How can an antibody cover a patch of aromatic and aliphatic side chains, many of them on loops, while keeping their polar and charged neighbors satisfied? That is the problem posed by this site on the UBX domain of UBX domain-containing protein 2 from Schizosaccharomyces pombe.

Target sequence: PGPNVTRIQIRMPNGARFIRRFSLTDPVSKVYAYVKGVAEGADKQPFSLTFQRKSLWTSLDSTIKEAGIQNTALQFE

Starting antibody Fv: VH: EVQLVESGAEVKKPGSSVKVSCKASGGTSKVYYISWVRQAPGQGLEWMGRIIPLLGMVRYAQKFQGRVTITADESTSTAYMELSSLRSEDTAVYYCARETFRKPSKFDSYWGQGTTVTVSS VL: QSALTQPASVSGSLGQSVTISCTGTSSDPRLLEHISWYQQHPGKAPNLMIYDSNRASGVSNRFSGSKSGNTASLTISGLQAEDEADYYCSSPLSILTVVFGGGTKLTVL

Folding the sequences together gives this model.
């Protein structure tokens, strides 16, 4: 806990939502790995995460802070 | 700088399988993509599939679904593409490409030299 | 066919400029969100030239990329004989799905 903690929500197409805390210094790939582990079917099929209609796949090696997704909702696709 | 070396040329009979390897040297990024792209004689580039080894995520072009398997072994820095049930139309040069983003706007793409696969009876 | 359409060939004279287009043929909003340009000389592997508007390392500033609407463009100024090659655009449709245009043969006159 502290100033480096952030919340990220994952919005599923069926309306379900996942919310988890991350560090601002965590790589975006860690968010993908979390979703792969918890969302139904995500371990079996590839998926995308988008913010403001832009895919985050070019930012996998960026930190959450660098990608500008702290305290936001991401769309699962 | 990354260098990709693919396995040697292959001559195959229809109905058989081929497995092409792609070994990387250099490169420090833990997050990267490997794409496999083929090119039939006189034709354009045809994407076959892509893998993100760190996440264990892979997807194939619909045309190859069911015949292609793409894998990666990070311990040897080697990716593989296996294509089964070969036909004469599969005669092509098969390329691997390693793709990385050092930041969202800084994309790098390094290609192997290509592996010629000839399918003939 | 391909979701990205390129002219089959273009030509230009030494020292002049040429533009190669890459047009999206589908309503998919991800098409052309990002675009790459590759140069391929005969018998060689493709080589990355441009990602969006950014040149790859070592690529001459004679090469530039731009996008307007559903069309991306590669512009080569000060044409040289060595620029004669095939050029491909490429765009991701998802994190793991990529499409290539059909390619454009550039002839330098």
């Amino acid at each position: 806990p502290g100033p480096n903690v952030t919340r990220i929500q994952i919005r599923m197409p069926n309306g379900a939502r996942f919310i988890r805390r991350f560090s601002l210094t965590d790589p975006v790939s860690k968010v993908y790995a979390y979703v792969k582990g918890v969302a139904e079917g995500a371990d079996k099929q590839p998926f995308s995460l988008t913010f403001q209609r832009k895919s985050l796949w070019t930012s996998l090696d960026s930190t959450i802070k660098e990608a500008g997704i702290q305290n936001t909702a991401l769309q699962f696709e | 700088e990354v260098q990709l070396v693919e396995s040697g040329a292959e001559v195959k009979k229809p109905g058989s399988s081929v497995k092409v390897s792609c070994k990387a040297s250099g490169g420090t990024s833990k997050v990267y993509y490997i794409s496999w792209v083929r090119q039939a004689p006189g034709q354009g580039l045809e994407w076959m599939g892509r893998i993100i080894p760190l996440l264990g995520m892979v997807r194939y072009a619909q045309k190859f679904q069911g015949r292609v398997t793409i894998t990666a072994d990070e311990s040897t820095s080697t990716a593989y593409m296996e294509l089964s049930s070969l036909r004469s139309e599969d005669t092509a040069v098969y390329y691997c490409a390693r793709e990385t983003f050092r930041k969202p706007s800084k994309f790098d793409s390094y290609w192997g030299q290509g592996t010629t696969v000839t399918v003939s009876s | 066919q391909s979701a990205l359409t390129q002219p089959a060939s273009v030509s230009g004279s030494l020292g002049q400029s040429v533009t190669i287009s890459c047009t999206g043929t589908s309503s998919d909003p991800r098409l052309l969100e990002h675009i790459s340009w590759y140069q391929q000389h005969p018998g060689k592997a493709p080589n990355l030239m441009i990602y969006d508007s950014n040149r790859a390392s070592g690529v001459s500033n004679r090469f530039s990329g731009s996008k307007s609407g559903n069309t991306a463009s590669l512009t080569i100024s000060g044409l040289q004989a060595e620029d004669e090659a095939d050029y491909y655009c490429s765009s991701p449709l998802s994190i793991l799905t990529v499409v290539f245009g059909g390619g454009t043969k550039l002839t330098v006159l």

Numbering is sequential along each chain. Every structure and effect on binding here is computed, so each is a plausible guess rather than a measurement.

Problem: The starting design is the running best. Its heavy-chain Y33 lies against target W57 and hydrogen-bonds to that residue's backbone, heavy-chain F101 contacts target W57 and T58, and heavy-chain P104 grazes target T58, S59 and S62. What does heavy-chain Y33→I/F101→M/P104→S do?

Solution: The mutant is predicted to bind far more weakly and is discarded. No reliable pose emerges. Losing both aromatic rings may matter, but the replacements cannot be judged separately.

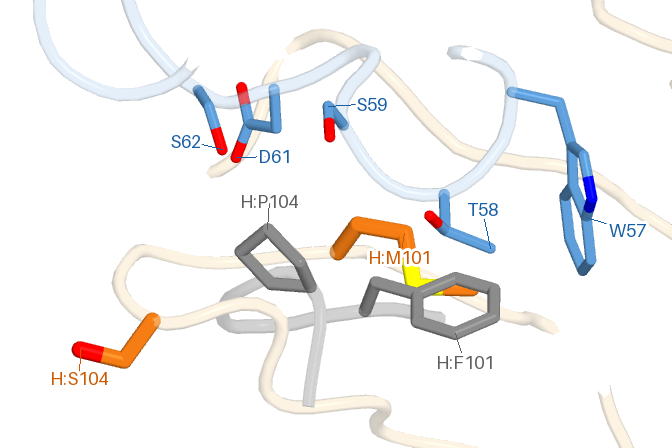
Heavy-chain F101→M/P104→S near target W57, T58 and S59, with old side chains gray, new ones orange and target residues blue. Each close-up shows one of several predicted models, with close polar atoms joined by dashes; the text goes by what most predictions agree on, which may be fewer bonds.

Problem: Heavy-chain Y33 and F101 both meet target W57, and light-chain H34 brushes target T58. How does heavy-chain Y33→I/F101→Y/light-chain H34→T fare?

Solution: Predicted binding is about the same, so the running best stays. Heavy-chain I33 and light-chain T34 make no lasting contact, while heavy-chain Y101 keeps target T58. New contacts may compensate: heavy-chain I52 reaches target W57 and L60, and heavy-chain L55 gains a backbone hydrogen bond with target K36.

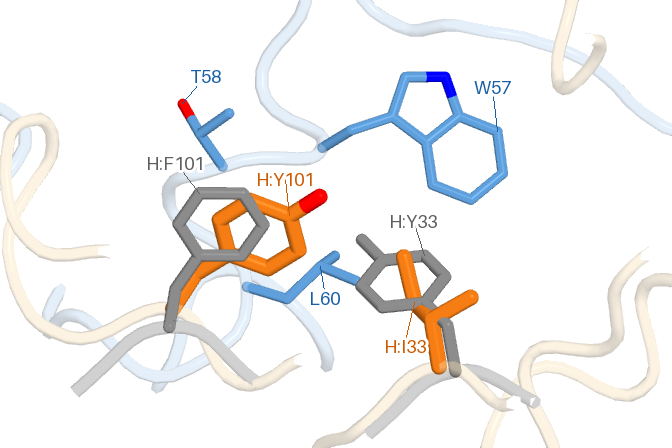
Heavy-chain Y33→I/F101→Y near target W57, T58 and L60.

Problem: Heavy-chain Y33→F removes the hydroxyl from the tyrosine that hydrogen-bonds to the backbone of target W57. What follows?

Solution: The replacement is computed to be slightly favorable, and this mutant becomes the running best. The ring keeps target W57 and adds L60, suggesting that nonpolar contact here repays the lost hydrogen bond.

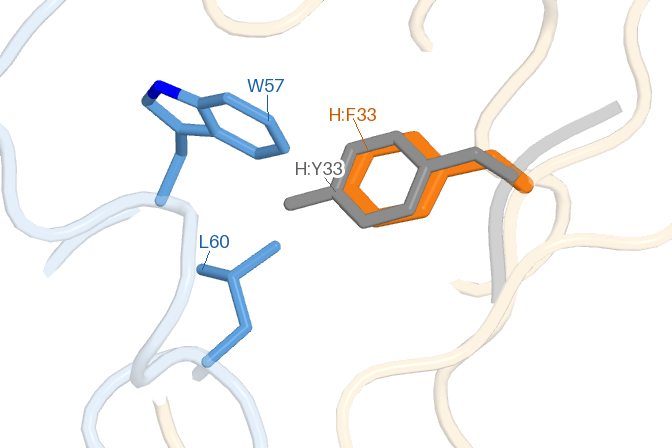
Heavy-chain Y33→F beside target W57 and L60.

Problem: Heavy-chain F33 now contacts target W57 and L60, heavy-chain F101 target W57 and T58, and heavy-chain P104 target T58 and S59. What about heavy-chain F33→V/F101→W/P104→Q?

Solution: Much weaker binding is predicted, and the mutant is dropped. There is no dependable pose to explain why, though removing one ring and enlarging another might spoil the fit around target W57.

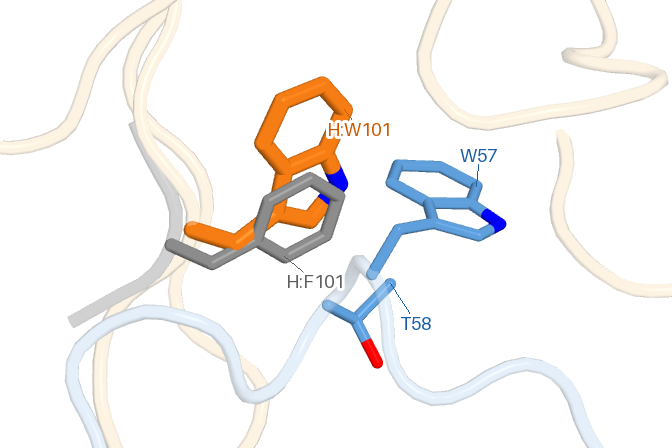
Heavy-chain F101→W beside target W57 and T58.

Problem: Heavy-chain G56 skims target K36, heavy-chain M57 rests against target K36, P46 and F47, and light-chain P29 has no stable contact. What is the effect of heavy-chain G56→Q/M57→N/light-chain P29→E?

Solution: The combination is computed to be strongly unfavorable and is not kept. The antibody cannot be placed with confidence. Short, polar asparagine may cover proline and phenylalanine poorly, but replacing glycine or proline could also reshape the antibody's loops.

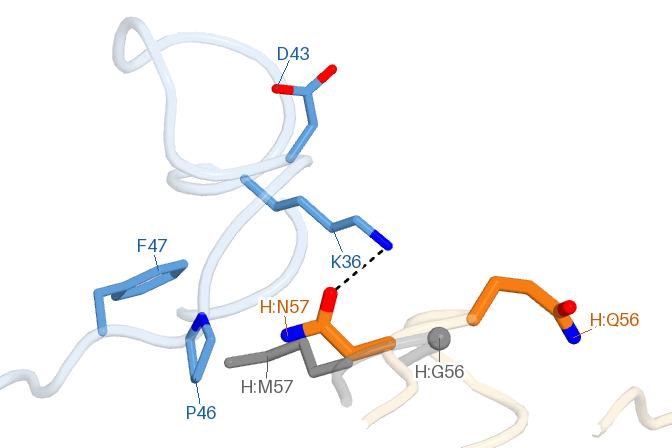
Heavy-chain G56→Q/M57→N near target K36, P46 and F47.

Problem: Heavy-chain V31 sits against target L60 and D61. How does V31→W compare?

Solution: This mutant is predicted to bind far more weakly, lacks a trustworthy pose and is set aside. The single replacement is responsible, probably because tryptophan is too bulky for the space valine occupies.

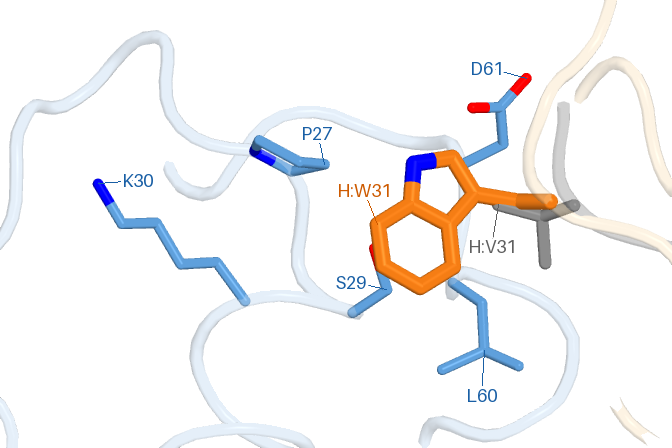
Heavy-chain V31→W near target S29, L60 and D61.

Problem: Heavy-chain R50 grazes target W57, heavy-chain P104 contacts target T58 and S59, and light-chain I95 meets target Y32 and W57. What comes of heavy-chain R50→W/P104→S/light-chain I95→G?

Solution: Computed binding hardly changes, and the running best stands. The pose shifts, with heavy-chain S104 and light-chain G95 out of contact, while heavy-chain W50, I52 and M57 gather against target W57. These gains plausibly offset the losses.

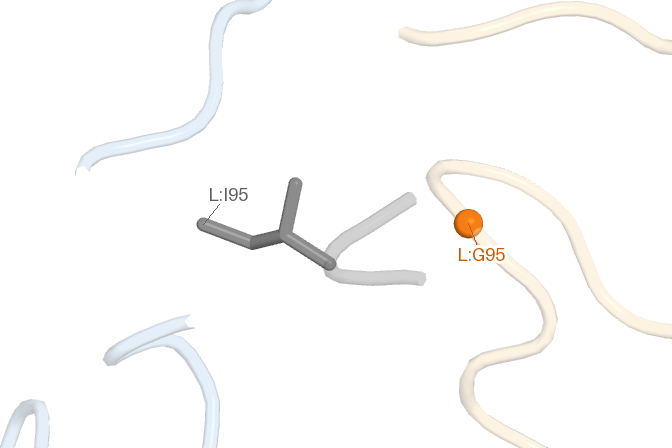
Light-chain I95→G, with the old binder overlaid on the new pose and no target residue near enough to draw.

Problem: Heavy-chain L54 brushes target S29, heavy-chain P104 contacts target T58 and S59, and light-chain S94 skims target S48 and W57. What does heavy-chain L54→N/P104→L/light-chain S94→Q do?

Solution: It is computed to be roughly neutral and is not adopted. The new side chains touch the target only lightly. Heavy-chain I52 and M57 gain target W57 as heavy-chain F101 loses it, and target P46 loses heavy-chain partners, apparently an even exchange.

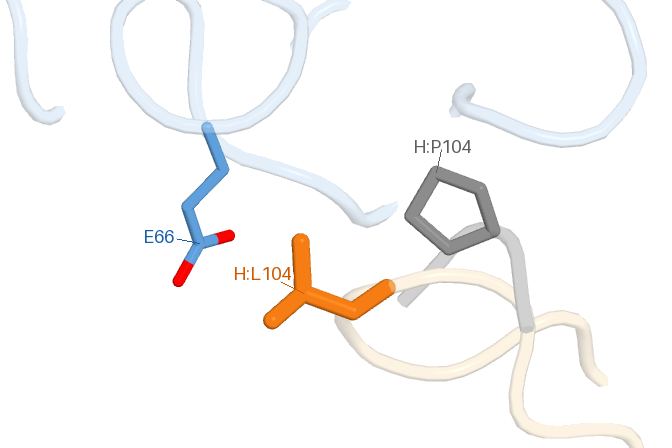
Heavy-chain P104→L near target E66, with the old binder overlaid on the new pose.

Problem: Light-chain I95 lies against target Y32 and W57. What happens with I95→F?

Solution: Predicted affinity is essentially level, leaving the running best in place. The ring reaches target P46, F47, S48 and W57, but contacts elsewhere come and go, with heavy-chain M57 leaving target P46. The extra bulk seems mainly to redistribute the packing.

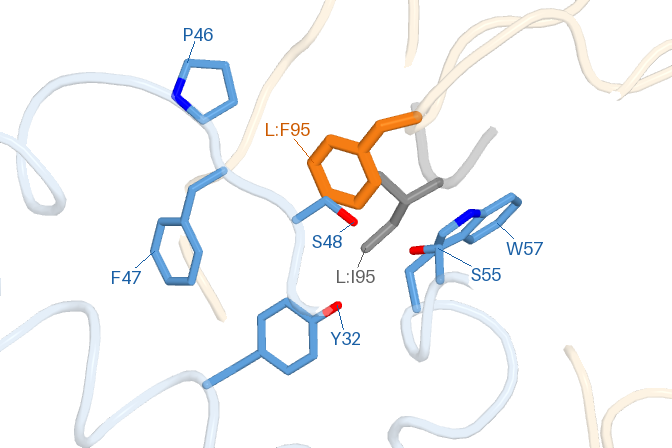
Light-chain I95→F near target Y32, P46, F47, S48 and W57, with the old binder overlaid on the new pose.

Problem: Heavy-chain S105 has no lasting target contact, and light-chain S94 grazes target S48 and W57. How does heavy-chain S105→D/light-chain S94→D fare?

Solution: The mutant is predicted to bind slightly more tightly, and both replacements carry forward. Contacts are unchanged and do not explain the gain. The aspartates might act through longer-range electrostatics or loop shape.

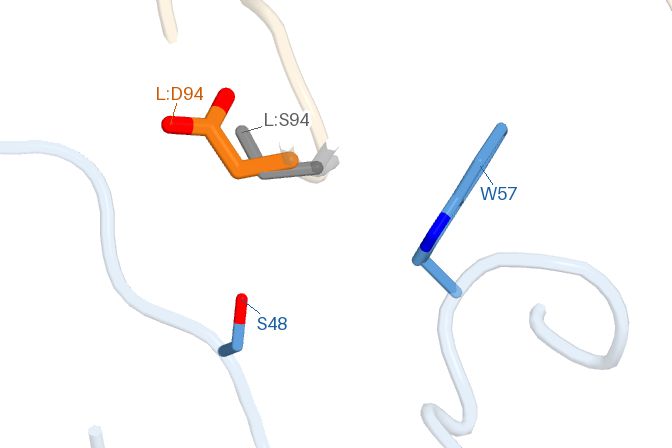
Light-chain S94→D near target S48 and W57.

Problem: Heavy-chain K106 and F107 make no stable target contact, whereas light-chain P92 meets target W57. What follows from heavy-chain K106→D/F107→Y/light-chain P92→I?

Solution: Tighter binding is predicted, making this mutant the running best. Light-chain I92 retains target W57 and light-chain H34 joins it, while heavy-chain F33 lets go of that tryptophan. Neither heavy-chain replacement gains contact. Repacking around target W57 may help, although the charge reversal or the tyrosine could contribute too.

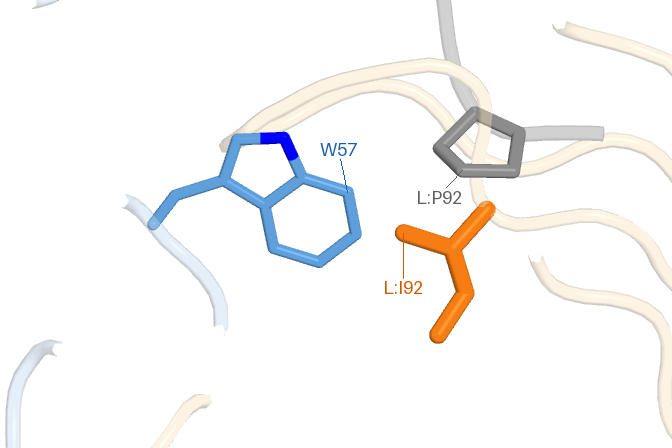
Light-chain P92→I beside target W57.

Problem: Light-chain D94 lightly touches target W57. What is the effect of D94→G?

Solution: The replacement is computed to be unfavorable, so aspartate stays. Glycine gains a backbone hydrogen bond with target W57, but heavy-chain F33 loses target L60. That loss, a looser loop or the missing charge may outweigh the new bond.

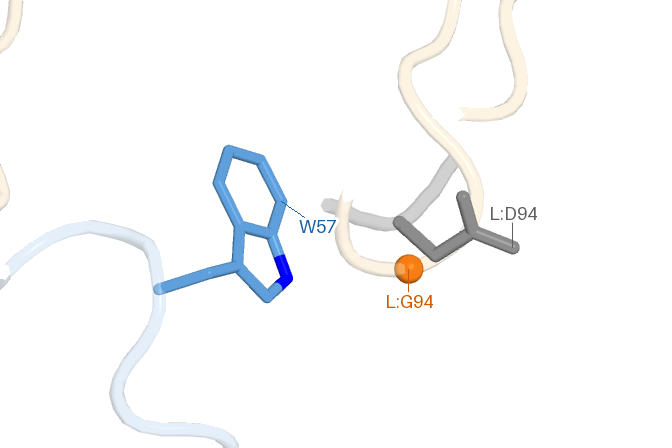
Light-chain D94→G beside target W57.

Problem: In heavy-chain D108→S/light-chain S53→T/L93→I, none of the original residues consistently touches the target. How does the mutant compare?

Solution: It is predicted to bind slightly more tightly and becomes the running best. The new residues also stay out of contact, so the interface offers no direct explanation.

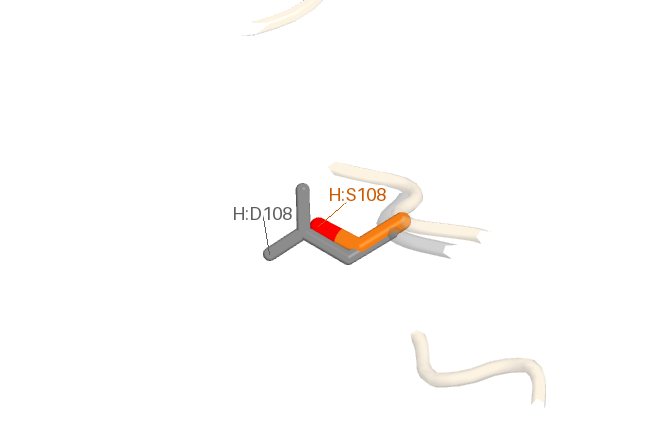
Heavy-chain D108→S, with no target residue near enough to draw.

Problem: Light-chain H34 now rests against target W57. What does H34→S do?

Solution: This replacement is computed to be strongly unfavorable, and histidine is retained. Serine loses the contact, and a new salt bridge between light-chain R30 and target E77 does not make up the difference. Threonine is tolerated here in an earlier combination, where histidine only grazes target T58, so the ring probably matters once it lies against target W57.

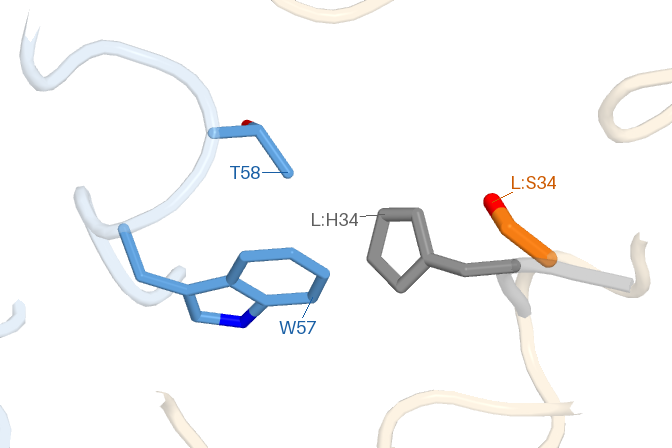
Light-chain H34→S near target W57 and T58.

Problem: Light-chain L32 makes no lasting target contact. What happens with L32→M?

Solution: Predicted binding is about the same, and leucine stays. Methionine also remains out of contact. Heavy-chain L55 gains target S29 and heavy-chain M57 gains target K36, while heavy-chain P104 loses target T58, changes that seem to balance.

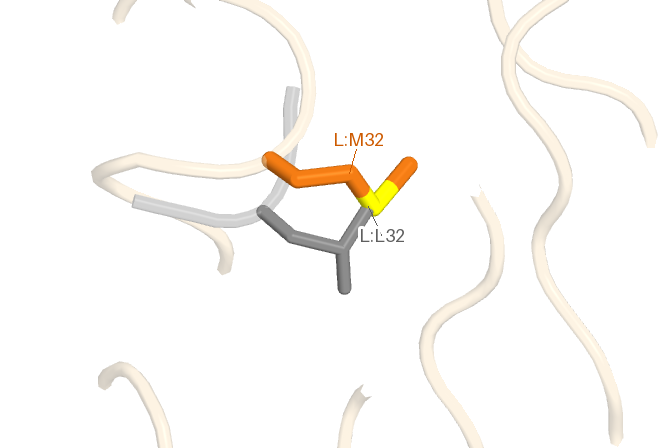
Light-chain L32→M, with no target residue near enough to draw.

The overall best carries heavy-chain Y33→F/S105→D/K106→D/F107→Y/D108→S and light-chain S53→T/P92→I/L93→I/S94→D. It is predicted to bind far more tightly than the start, with moderate confidence in the modelled interface.

Final sequences: VH: EVQLVESGAEVKKPGSSVKVSCKASGGTSKVYFISWVRQAPGQGLEWMGRIIPLLGMVRYAQKFQGRVTITADESTSTAYMELSSLRSEDTAVYYCARETFRKPDDYSSYWGQGTTVTVSS VL: QSALTQPASVSGSLGQSVTISCTGTSSDPRLLEHISWYQQHPGKAPNLMIYDTNRASGVSNRFSGSKSGNTASLTISGLQAEDEADYYCSSIIDILTVVFGGGTKLTVL

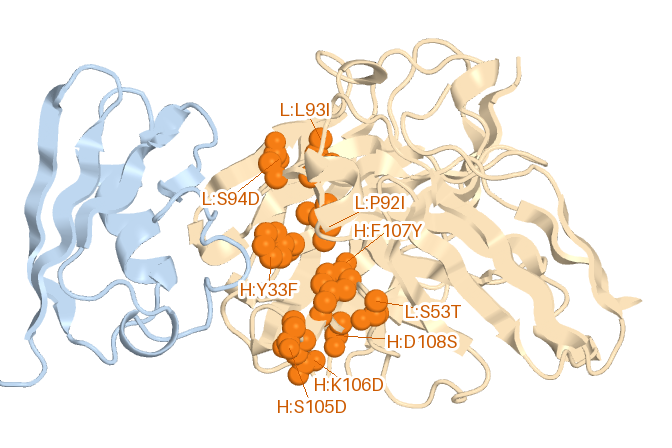
The whole final complex, with the target pale blue, the binder pale orange and side chains that differ from the start as orange spheres.

The predictions favor a largely nonpolar enclosure for target W57, built from the rings of heavy-chain F101 and light-chain H34 and the aliphatic light-chain I92 and I95, though position 95 tolerates variety. Target L60 suits a compact side chain at heavy-chain 31 and, by a slight margin, phenylalanine over tyrosine at heavy-chain 33. Hydrophobic heavy-chain L55 covers target Y32 and A33, while heavy-chain M57 covers target P46 and F47, joined at the proline by heavy-chain R59 and light-chain L96. At the rim, aspartate is favored over glycine at light-chain 94.

The predictions argue against tryptophan at heavy-chain 31 and against serine at light-chain 34 once histidine there meets target W57. More tentatively, since those replacements come in groups, they discourage removing both rings at heavy-chain 33 and 101 or making the heavy-chain 56–57 segment polar. An added hydrogen bond or salt bridge need not improve predicted binding when packing around target W57 or L60 is lost.